# Tuning a nanobody against a lipoic acid-binding regulatory protein

The target is a lipoic acid-binding regulatory protein from Thermodesulfobacteriota.

Target sequence, possibly a single domain: MTDSSADNSTGTPCRPEINYPCIWEYRVIGTDRQRLTEIIMSACEPAVPTIRDGNRSSQGRYCSVNATVEVSSEDMRLAIFARISNNPEIKLVI

Starting nanobody, numbered sequentially along the chain: QVQLVESGGGLVQPGRSLRLSCAASGYISSFKFTAWYRQAPGKQRELVASIFDDGDTLYADSVKGRFTISRDNGKNTVYLQMNSLKPEDTAVYYCNVGAREYWGQGTQVTVSS

Predicted complex (target, then binder):
């Protein structure tokens, strides 16, 4: 049987198609909340994200910061992701 | 290329427990990050719990206190212990090591009376 979902042998159902422009959320994890905020703000320029503090890790080593921002294209969404994730102060971007 | 296999899902009543397993083809201890995500129908995939290479953990507010992520290096497996399950926990659960383009098939968890 070959339907549109038959290609899930290498993965789960694909993410829903993204319609731009849209509001996108980045979850950013590192050790210094103020630095995370600064890095996110810089990565999103000229767009201005809404920043919300996220949870602290169980042992307190990591903090998370959530950022929402309007992205006009997939190129923009991926460029912001890359600028944040390539910064060595960042543990992880989701 | 890393291959991840999720298992342990099922149909359970509210208040019950399940333990999910994520078995990896490579050494799990060599990854900086392993996490469980979930996706309910019509919703975006959301992060549920994370375990970092140093053993620290991070949880979504909706599961904190109920779910526990852990790693067994001897079995090359990451677990998600899910206690006090609620209907809103119903979703397909996935594990991932940060490779956003590589997802397993997931394991279905359904919490319903």
């Amino acid at each position: 049987m070959t339907d549109s979902s038959a290609d899930n042998s290498t993965g789960t159902p694909c993410r829903p198609e993204i319609n731009y422009p849209c509001i996108w959320e980045y979850r950013v994890i590192g050790t210094d909340r103020q630095r995370l905020t600064e890095i996110i703000m810089s990565a999103c320029e000229p767009a201005v994200p809404t920043i919300r503090d996220g949870n602290r890790s169980s042992q307190g080593r990591y903090c998370s910061v959530n950022a929402t921002v309007e992205v006009s294209s997939e190129d923009m969404r991926l460029a912001i992701f890359a600028r944040i994730s390539n910064n060595p102060e960042i543990k992880l971007v989701i | 290329q890393v291959q991840l296999v999720e298992s342990g899902g099922g149909l359970v009543q509210p208040g019950r427990s399940l333990r999910l397993s994520c078995a990896a083809s490579g050494y799990i201890s060599s990854f900086k990050f392993t996490a469980w995500y979930r996706q309910a129908p019509g919703k975006q995939r959301e992060l549920v719990a994370s375990i970092f290479d140093d053993g620290d953990t991070l949880y979504a507010d909706s599961v904190k206190g109920r779910f526990t992520i852990s790693r067994d290096n001897g079995k090359n497996t990451v677990y998600l212990q899910m206690n006090s399950l609620k209907p809103e926990d119903t979703a397909v659960y996935y594990c991932n090591v940060g490779a956003r383009e590589y997802w397993g098939q997931g394991t279905q968890v359904t919490v319903s009376s």

All structures and binding effects described here are computed predictions, not measurements.

## Variant 1: K32->N/G98->E

In the binder, K32 of CDR1 only grazes target K91, and G98 of CDR3 has no consistent partner. The pair of substitutions is predicted to impair binding.

The variant cannot be placed reliably on the target. Neither original residue makes much contact, so the contacts do not explain the setback.

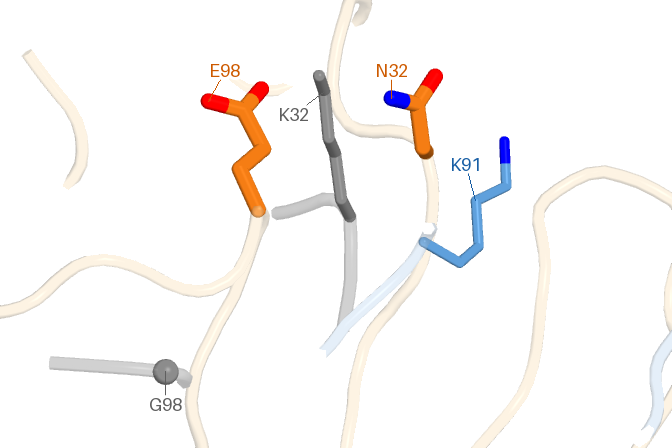
K32->N/G98->E near target K91, with old side chains in gray, new ones in orange and target residues in blue. The close-ups each come from a single predicted structure, whose polar contacts are dashed; the text counts only contacts that most of the models share.

## Variant 2: F52->I/L58->V

Both positions belong to the binder's CDR2. F52 rests against target I29, Y62 and K91, while L58 meets target I29, N55 and S57. Predicted binding is severely impaired.

No convincing complex emerges. Both replacements are hydrophobic but smaller and beta-branched, so they may leave the surface around target I29 poorly covered.

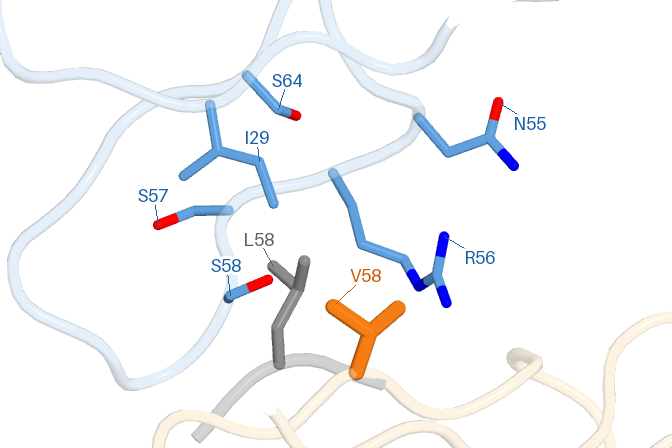
L58->V with target I29, N55, R56, S57, S58 and S64.

## Variant 3: T57->R/Y59->R

In CDR2, T57 hydrogen-bonds to target S58 through both backbone and side chain, and the backbone of Y59 bonds to target N55. The two arginines are predicted to impair binding.

The backbone bonds all survive, and only the threonine side-chain bond disappears. That small difference need not be the cause: added positive charge near a target loop carrying R56 and R61 is another possibility.

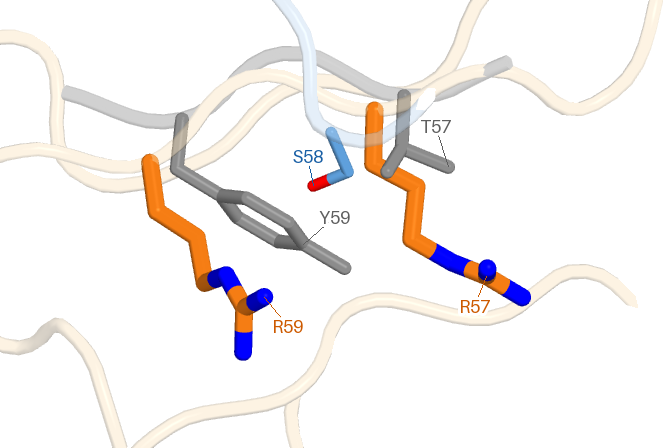
T57->R/Y59->R beside target S58.

## Variant 4: D54->R/R100->K

D54 in CDR2 lies against target R61 and Y62, forming a salt bridge with the first and a hydrogen bond with the second. R100 in CDR3 leans on target F81. This combination impairs modelled binding.

R54 now puts a positive charge beside target R61, and K100 has no lasting contact. The binder shifts, gaining hydrogen bonds to target R27 and S58 but pulling its F52 off target I29. Swapping attraction for repulsion probably contributes, though the two substitutions cannot be separated.

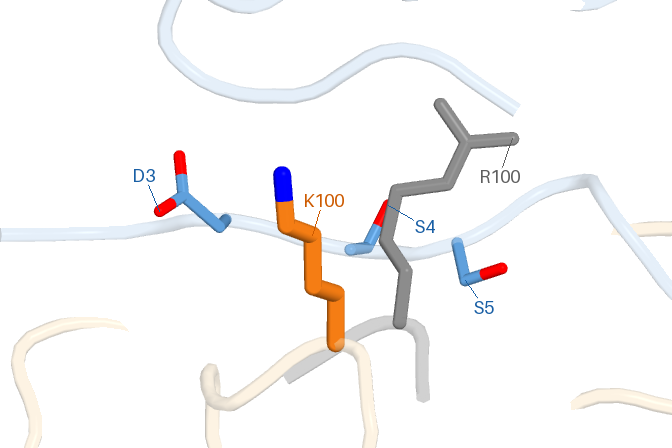
R100->K with target D3, S4 and S5, the old binder overlaid on the new pose.

## Variant 5: D56->G

D56 in CDR2 hydrogen-bonds to target S57 and to the backbone of S58, Q59 and R61, and it also touches target Y62. Glycine here is predicted to impair binding sharply.

The binder no longer has a dependable pose. The aspartate's carboxylate appears to anchor this target loop, and glycine has no side chain to take over the job.

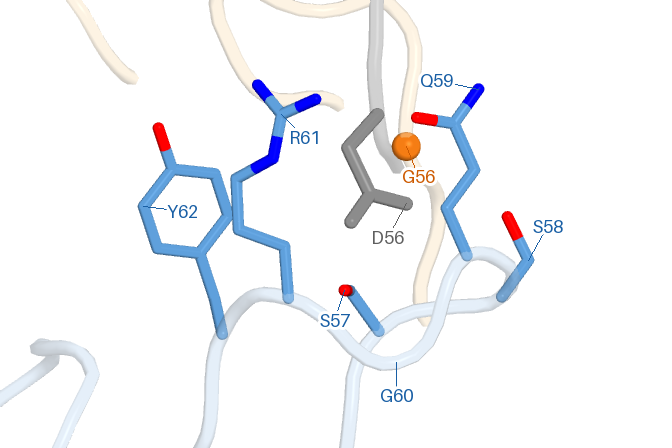
D56->G against the target loop from S57 to Y62.

## Variant 6: G55->D/L58->F

Within CDR2, G55 brushes target Q59, and L58 sits on target I29, N55 and S57. Together the substitutions are predicted to improve binding, and this variant replaces the starting design as the current lead.

F58 keeps the leucine's partners and also reaches target R56, Y62, C63 and S64. The pose adjusts, bringing binder A99 onto target L92. Since D55 still only brushes Q59, the broad aromatic ring is the likelier contributor, although neither substitution is tested alone.

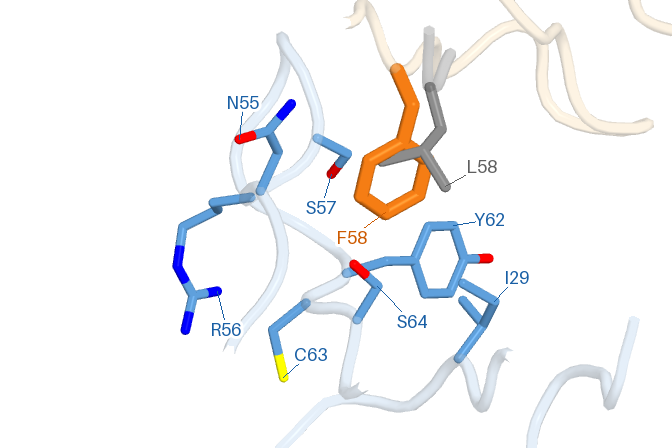
L58->F among target I29, N55, R56, S57, Y62, C63 and S64.

## Variant 7: K32->S/T57->A

K32 in CDR1 makes glancing contact with target K91, and T57 in CDR2 hydrogen-bonds to target S58. Predicted binding is essentially unchanged, so the current lead stays.

S32 has no regular partner, while A57 preserves the backbone bonds to target S58. Binder D55 and D56 pick up hydrogen bonds to target Q59 and S58, respectively. The threonine hydroxyl seems dispensable, perhaps because its neighbours compensate.

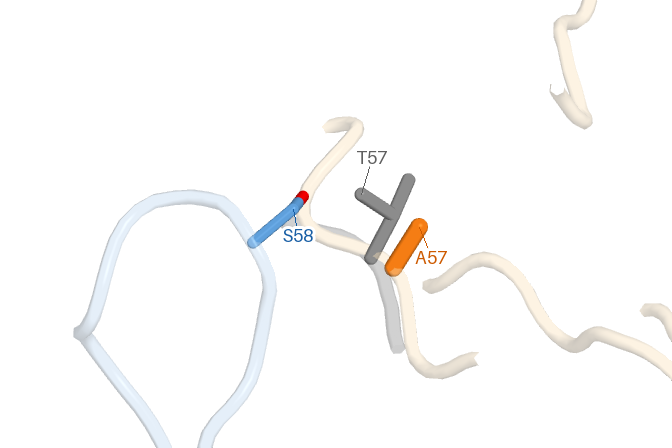
T57->A next to target S58.

## Variant 8: D54->Y

In the current lead, D54 of CDR2 pairs with the charge of target R61 and hydrogen-bonds to target Y62. Tyrosine greatly impairs predicted binding.

Y54 lies against R61 and bonds through its backbone to target Q59, but both original polar interactions are gone. The binder moves, gaining framework contacts with target I94 and W24 while losing the salt bridge from its D53 to target K91. Extra packing apparently cannot replace these charge pairs.

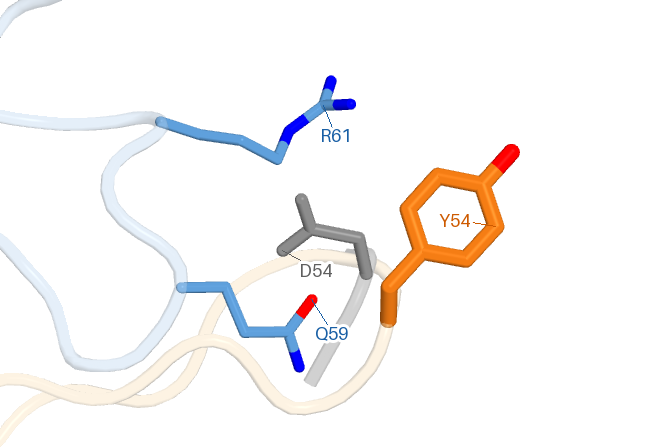
D54->Y with target Q59 and R61, the old binder overlaid on the new pose.

## Variant 9: K32->N/A99->P

K32 in CDR1 skims target K91, and A99 in CDR3 rests on target L92. The pair is predicted to improve binding, and both substitutions join the current lead.

N32 remains peripheral, and P99 meets target S85. In the shifted pose, binder F33 trades target I94 for K91, binder Y37 takes up I94, and binder Q44 bonds to the backbone of target I23. Binder F58 gives up target Y62 and C63. Proline may stiffen CDR3 in a useful shape, but its share of the gain is not isolated.

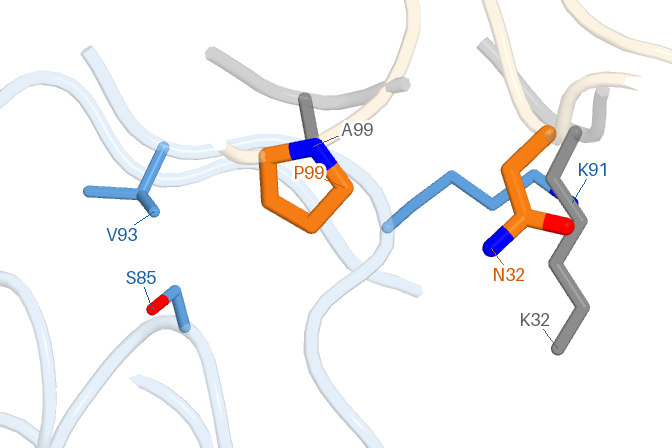
K32->N/A99->P with target S85, K91 and V93, the old binder overlaid on the new pose.

## Variant 10: S50->K/E101->Q

S50 in CDR2 is just within reach of target L92, and E101 in CDR3 forms a salt bridge with target R77 in the current lead. The prediction is a large impairment of binding.

No well-defined complex results. Lysine may be too long and too charged for the space beside L92, and glutamine cannot keep the salt bridge. Either could be responsible.

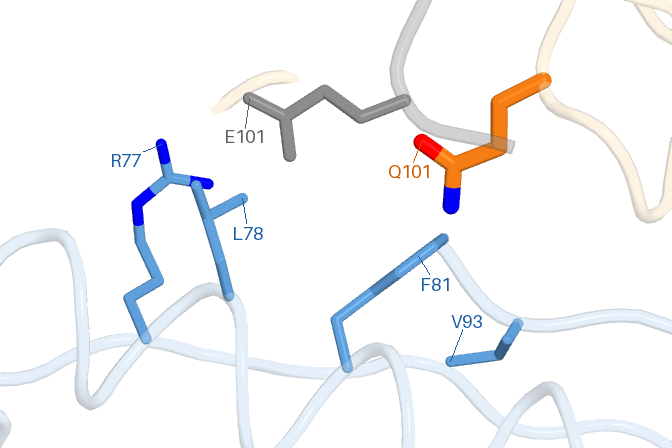
E101->Q with target R77, L78, F81 and V93, the variant overlaid on the earlier design's pose.

## Variant 11: Y102->H

Y102, at the end of the binder's CDR3, has no persistent contact with the target. Histidine is predicted to improve binding and is carried into the current lead.

H102 has no persistent contact either. Elsewhere, binder Q44 loses its bond to target I23, L47 leaves target I94, and F52 leaves target L92. These changes do not account for the improvement.

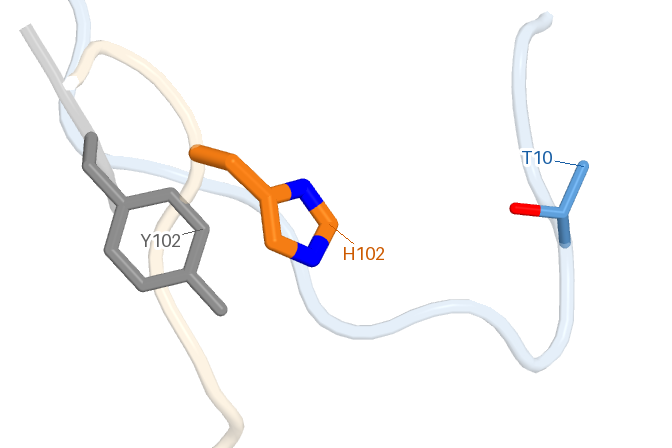
Y102->H shown with target T10.

## Variant 12: F58->R

F58 in CDR2 now covers target R27, I29, N55, R56 and S64. Arginine in its place is predicted to impair binding badly.

The variant finds no trustworthy pose. A neutral ring can lie across I29 and the nonpolar parts of neighbouring side chains, whereas arginine probably fits less well and brings positive charge close to target R27 and R56.

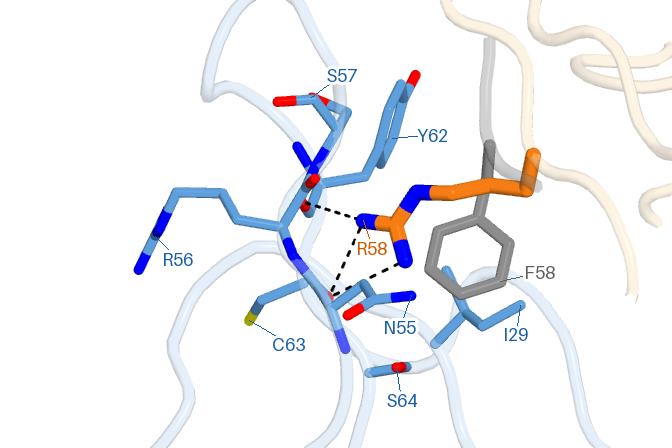
F58->R among target I29, N55, R56, S57, Y62, C63 and S64.

## Variant 13: F52->L/T57->V

In CDR2, F52 spans target I29, Y62 and K91, and T57 bonds to target S58. Modelled binding is heavily impaired.

L52 reaches only Y62, while V57 retains the backbone bonds. The binder repositions, making new contacts with target Y62, P16 and W24 but losing framework contacts with target E25 and L92, along with its D53 salt bridge to target K91. Because alanine is tolerated at position 57 in variant 7, the missing ring is the stronger suspect.

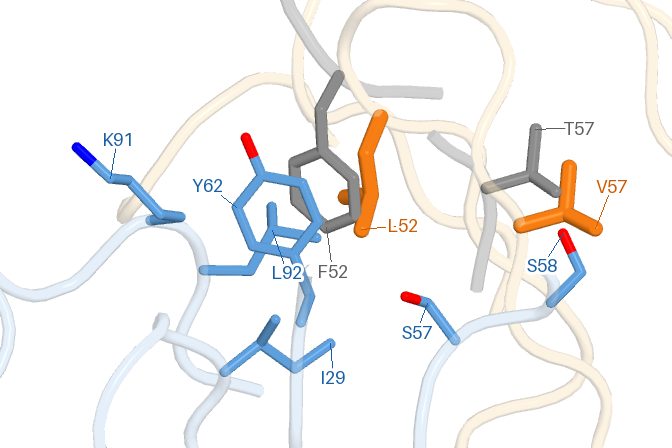
F52->L/T57->V with target I29, S57, S58, Y62, K91 and L92.

## Variant 14: D55->Y/Y59->S

D55 in CDR2 lightly touches target Q59, and nearby Y59 uses its backbone to bond to target N55. These substitutions are predicted to impair binding substantially.

The complex becomes too uncertain to interpret, and the earlier contacts offer no clear explanation. Both variants that replace Y59 fare worse, which could reflect a role in supporting CDR2, but each includes a second substitution.

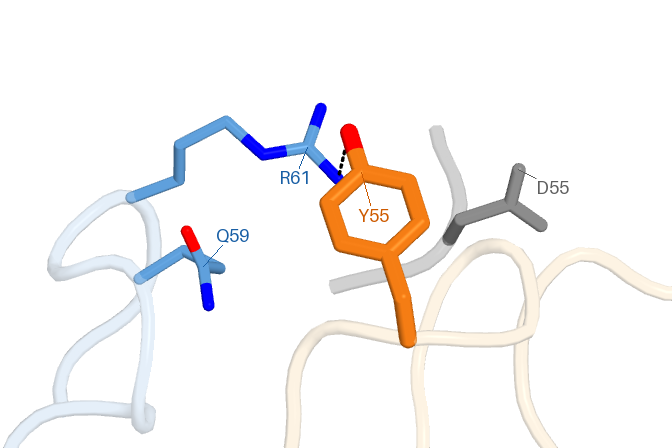
D55->Y near target Q59 and R61.

## Variant 15: D54->E/E101->N

D54 in CDR2 engages target R61 and Y62, while E101 in CDR3 only grazes target F81 in the current lead. Binding is predicted to be strongly impaired.

E54 makes no stable contact, and N101 settles against F81. As the pose shifts, binder D53 takes over R61 and Y62 and abandons target K91. Binder F52 slides from target K91 to L92, which binder F33 no longer touches. Glutamate keeps the charge, so its extra length may be the problem, although N101 could also contribute.

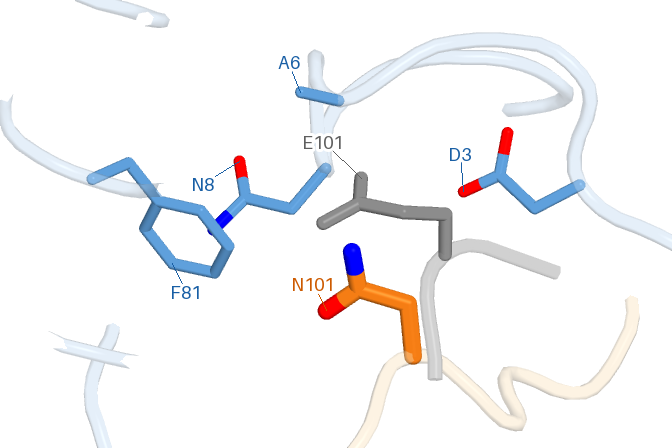
E101->N with target D3, A6, N8 and F81.

## Variant 16: S50->I/F58->Q

In CDR2, S50 sits at the edge of target L92, and F58 lies over target R27, I29, N55, R56 and S64. This pair greatly impairs predicted binding, and the current lead stands.

No reliable binding arrangement appears. As with arginine, a flexible polar side chain may be a poor substitute for the ring at 58. Isoleucine could also crowd position 50.

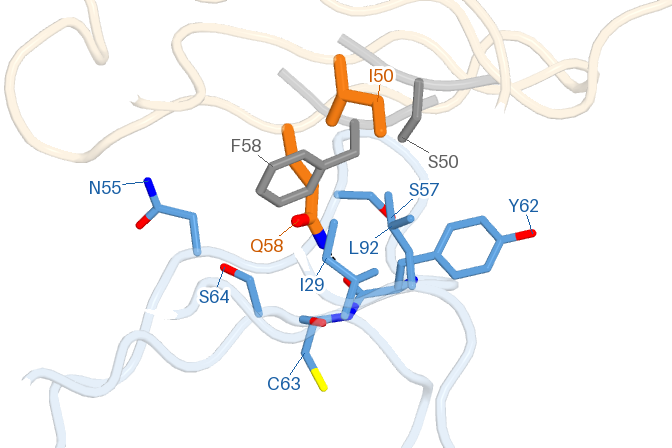
S50->I/F58->Q with target I29, N55, S57, Y62, C63, S64 and L92.

## The best design and what the target favors

The best design is variant 11, which carries K32->N/G55->D/L58->F/A99->P/Y102->H. It has a confidently modelled interface and is predicted to bind far better than the starting nanobody.

Final sequence: QVQLVESGGGLVQPGRSLRLSCAASGYISSFNFTAWYRQAPGKQRELVASIFDDDDTFYADSVKGRFTISRDNGKNTVYLQMNSLKPEDTAVYYCNVGPREHWGQGTQVTVSS

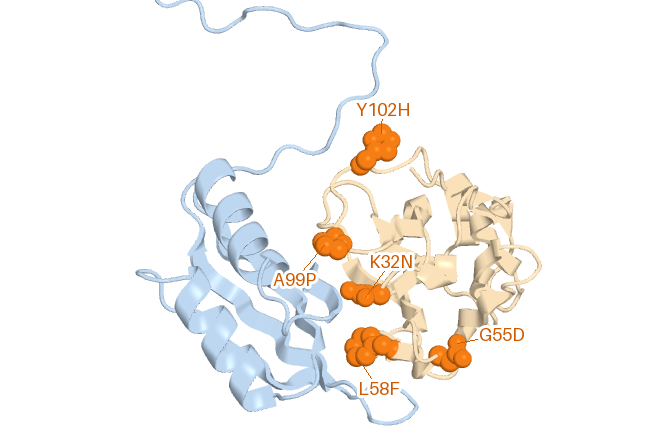
The whole final complex, with the target in pale blue, the binder in pale orange and side chains that differ from the start as orange spheres.

The predictions favor an interface built on CDR2, with aromatic rings at binder positions 52 and 58 covering the surface around target I29. They also favor short acidic side chains: binder D53 for target K91, D54 for target R61 and Y62, and D56 for the target loop from S57 to R61.

Binder positions 57 and 59 contribute backbone hydrogen bonds, and either threonine or alanine appears acceptable at 57. Binder F33, Y37, Q44 and L47 extend the interface across the target's strands, while binder D61 bonds to target N55. The predictions also favor N32 with P99, and H102, for less certain reasons.

They argue against smaller or polar replacements for the two rings, removing the D56 side chain, and lengthening D54 or changing its charge. Larger residues at position 50 and added positive charge in CDR2 also look unfavorable, though most of that evidence comes from paired substitutions.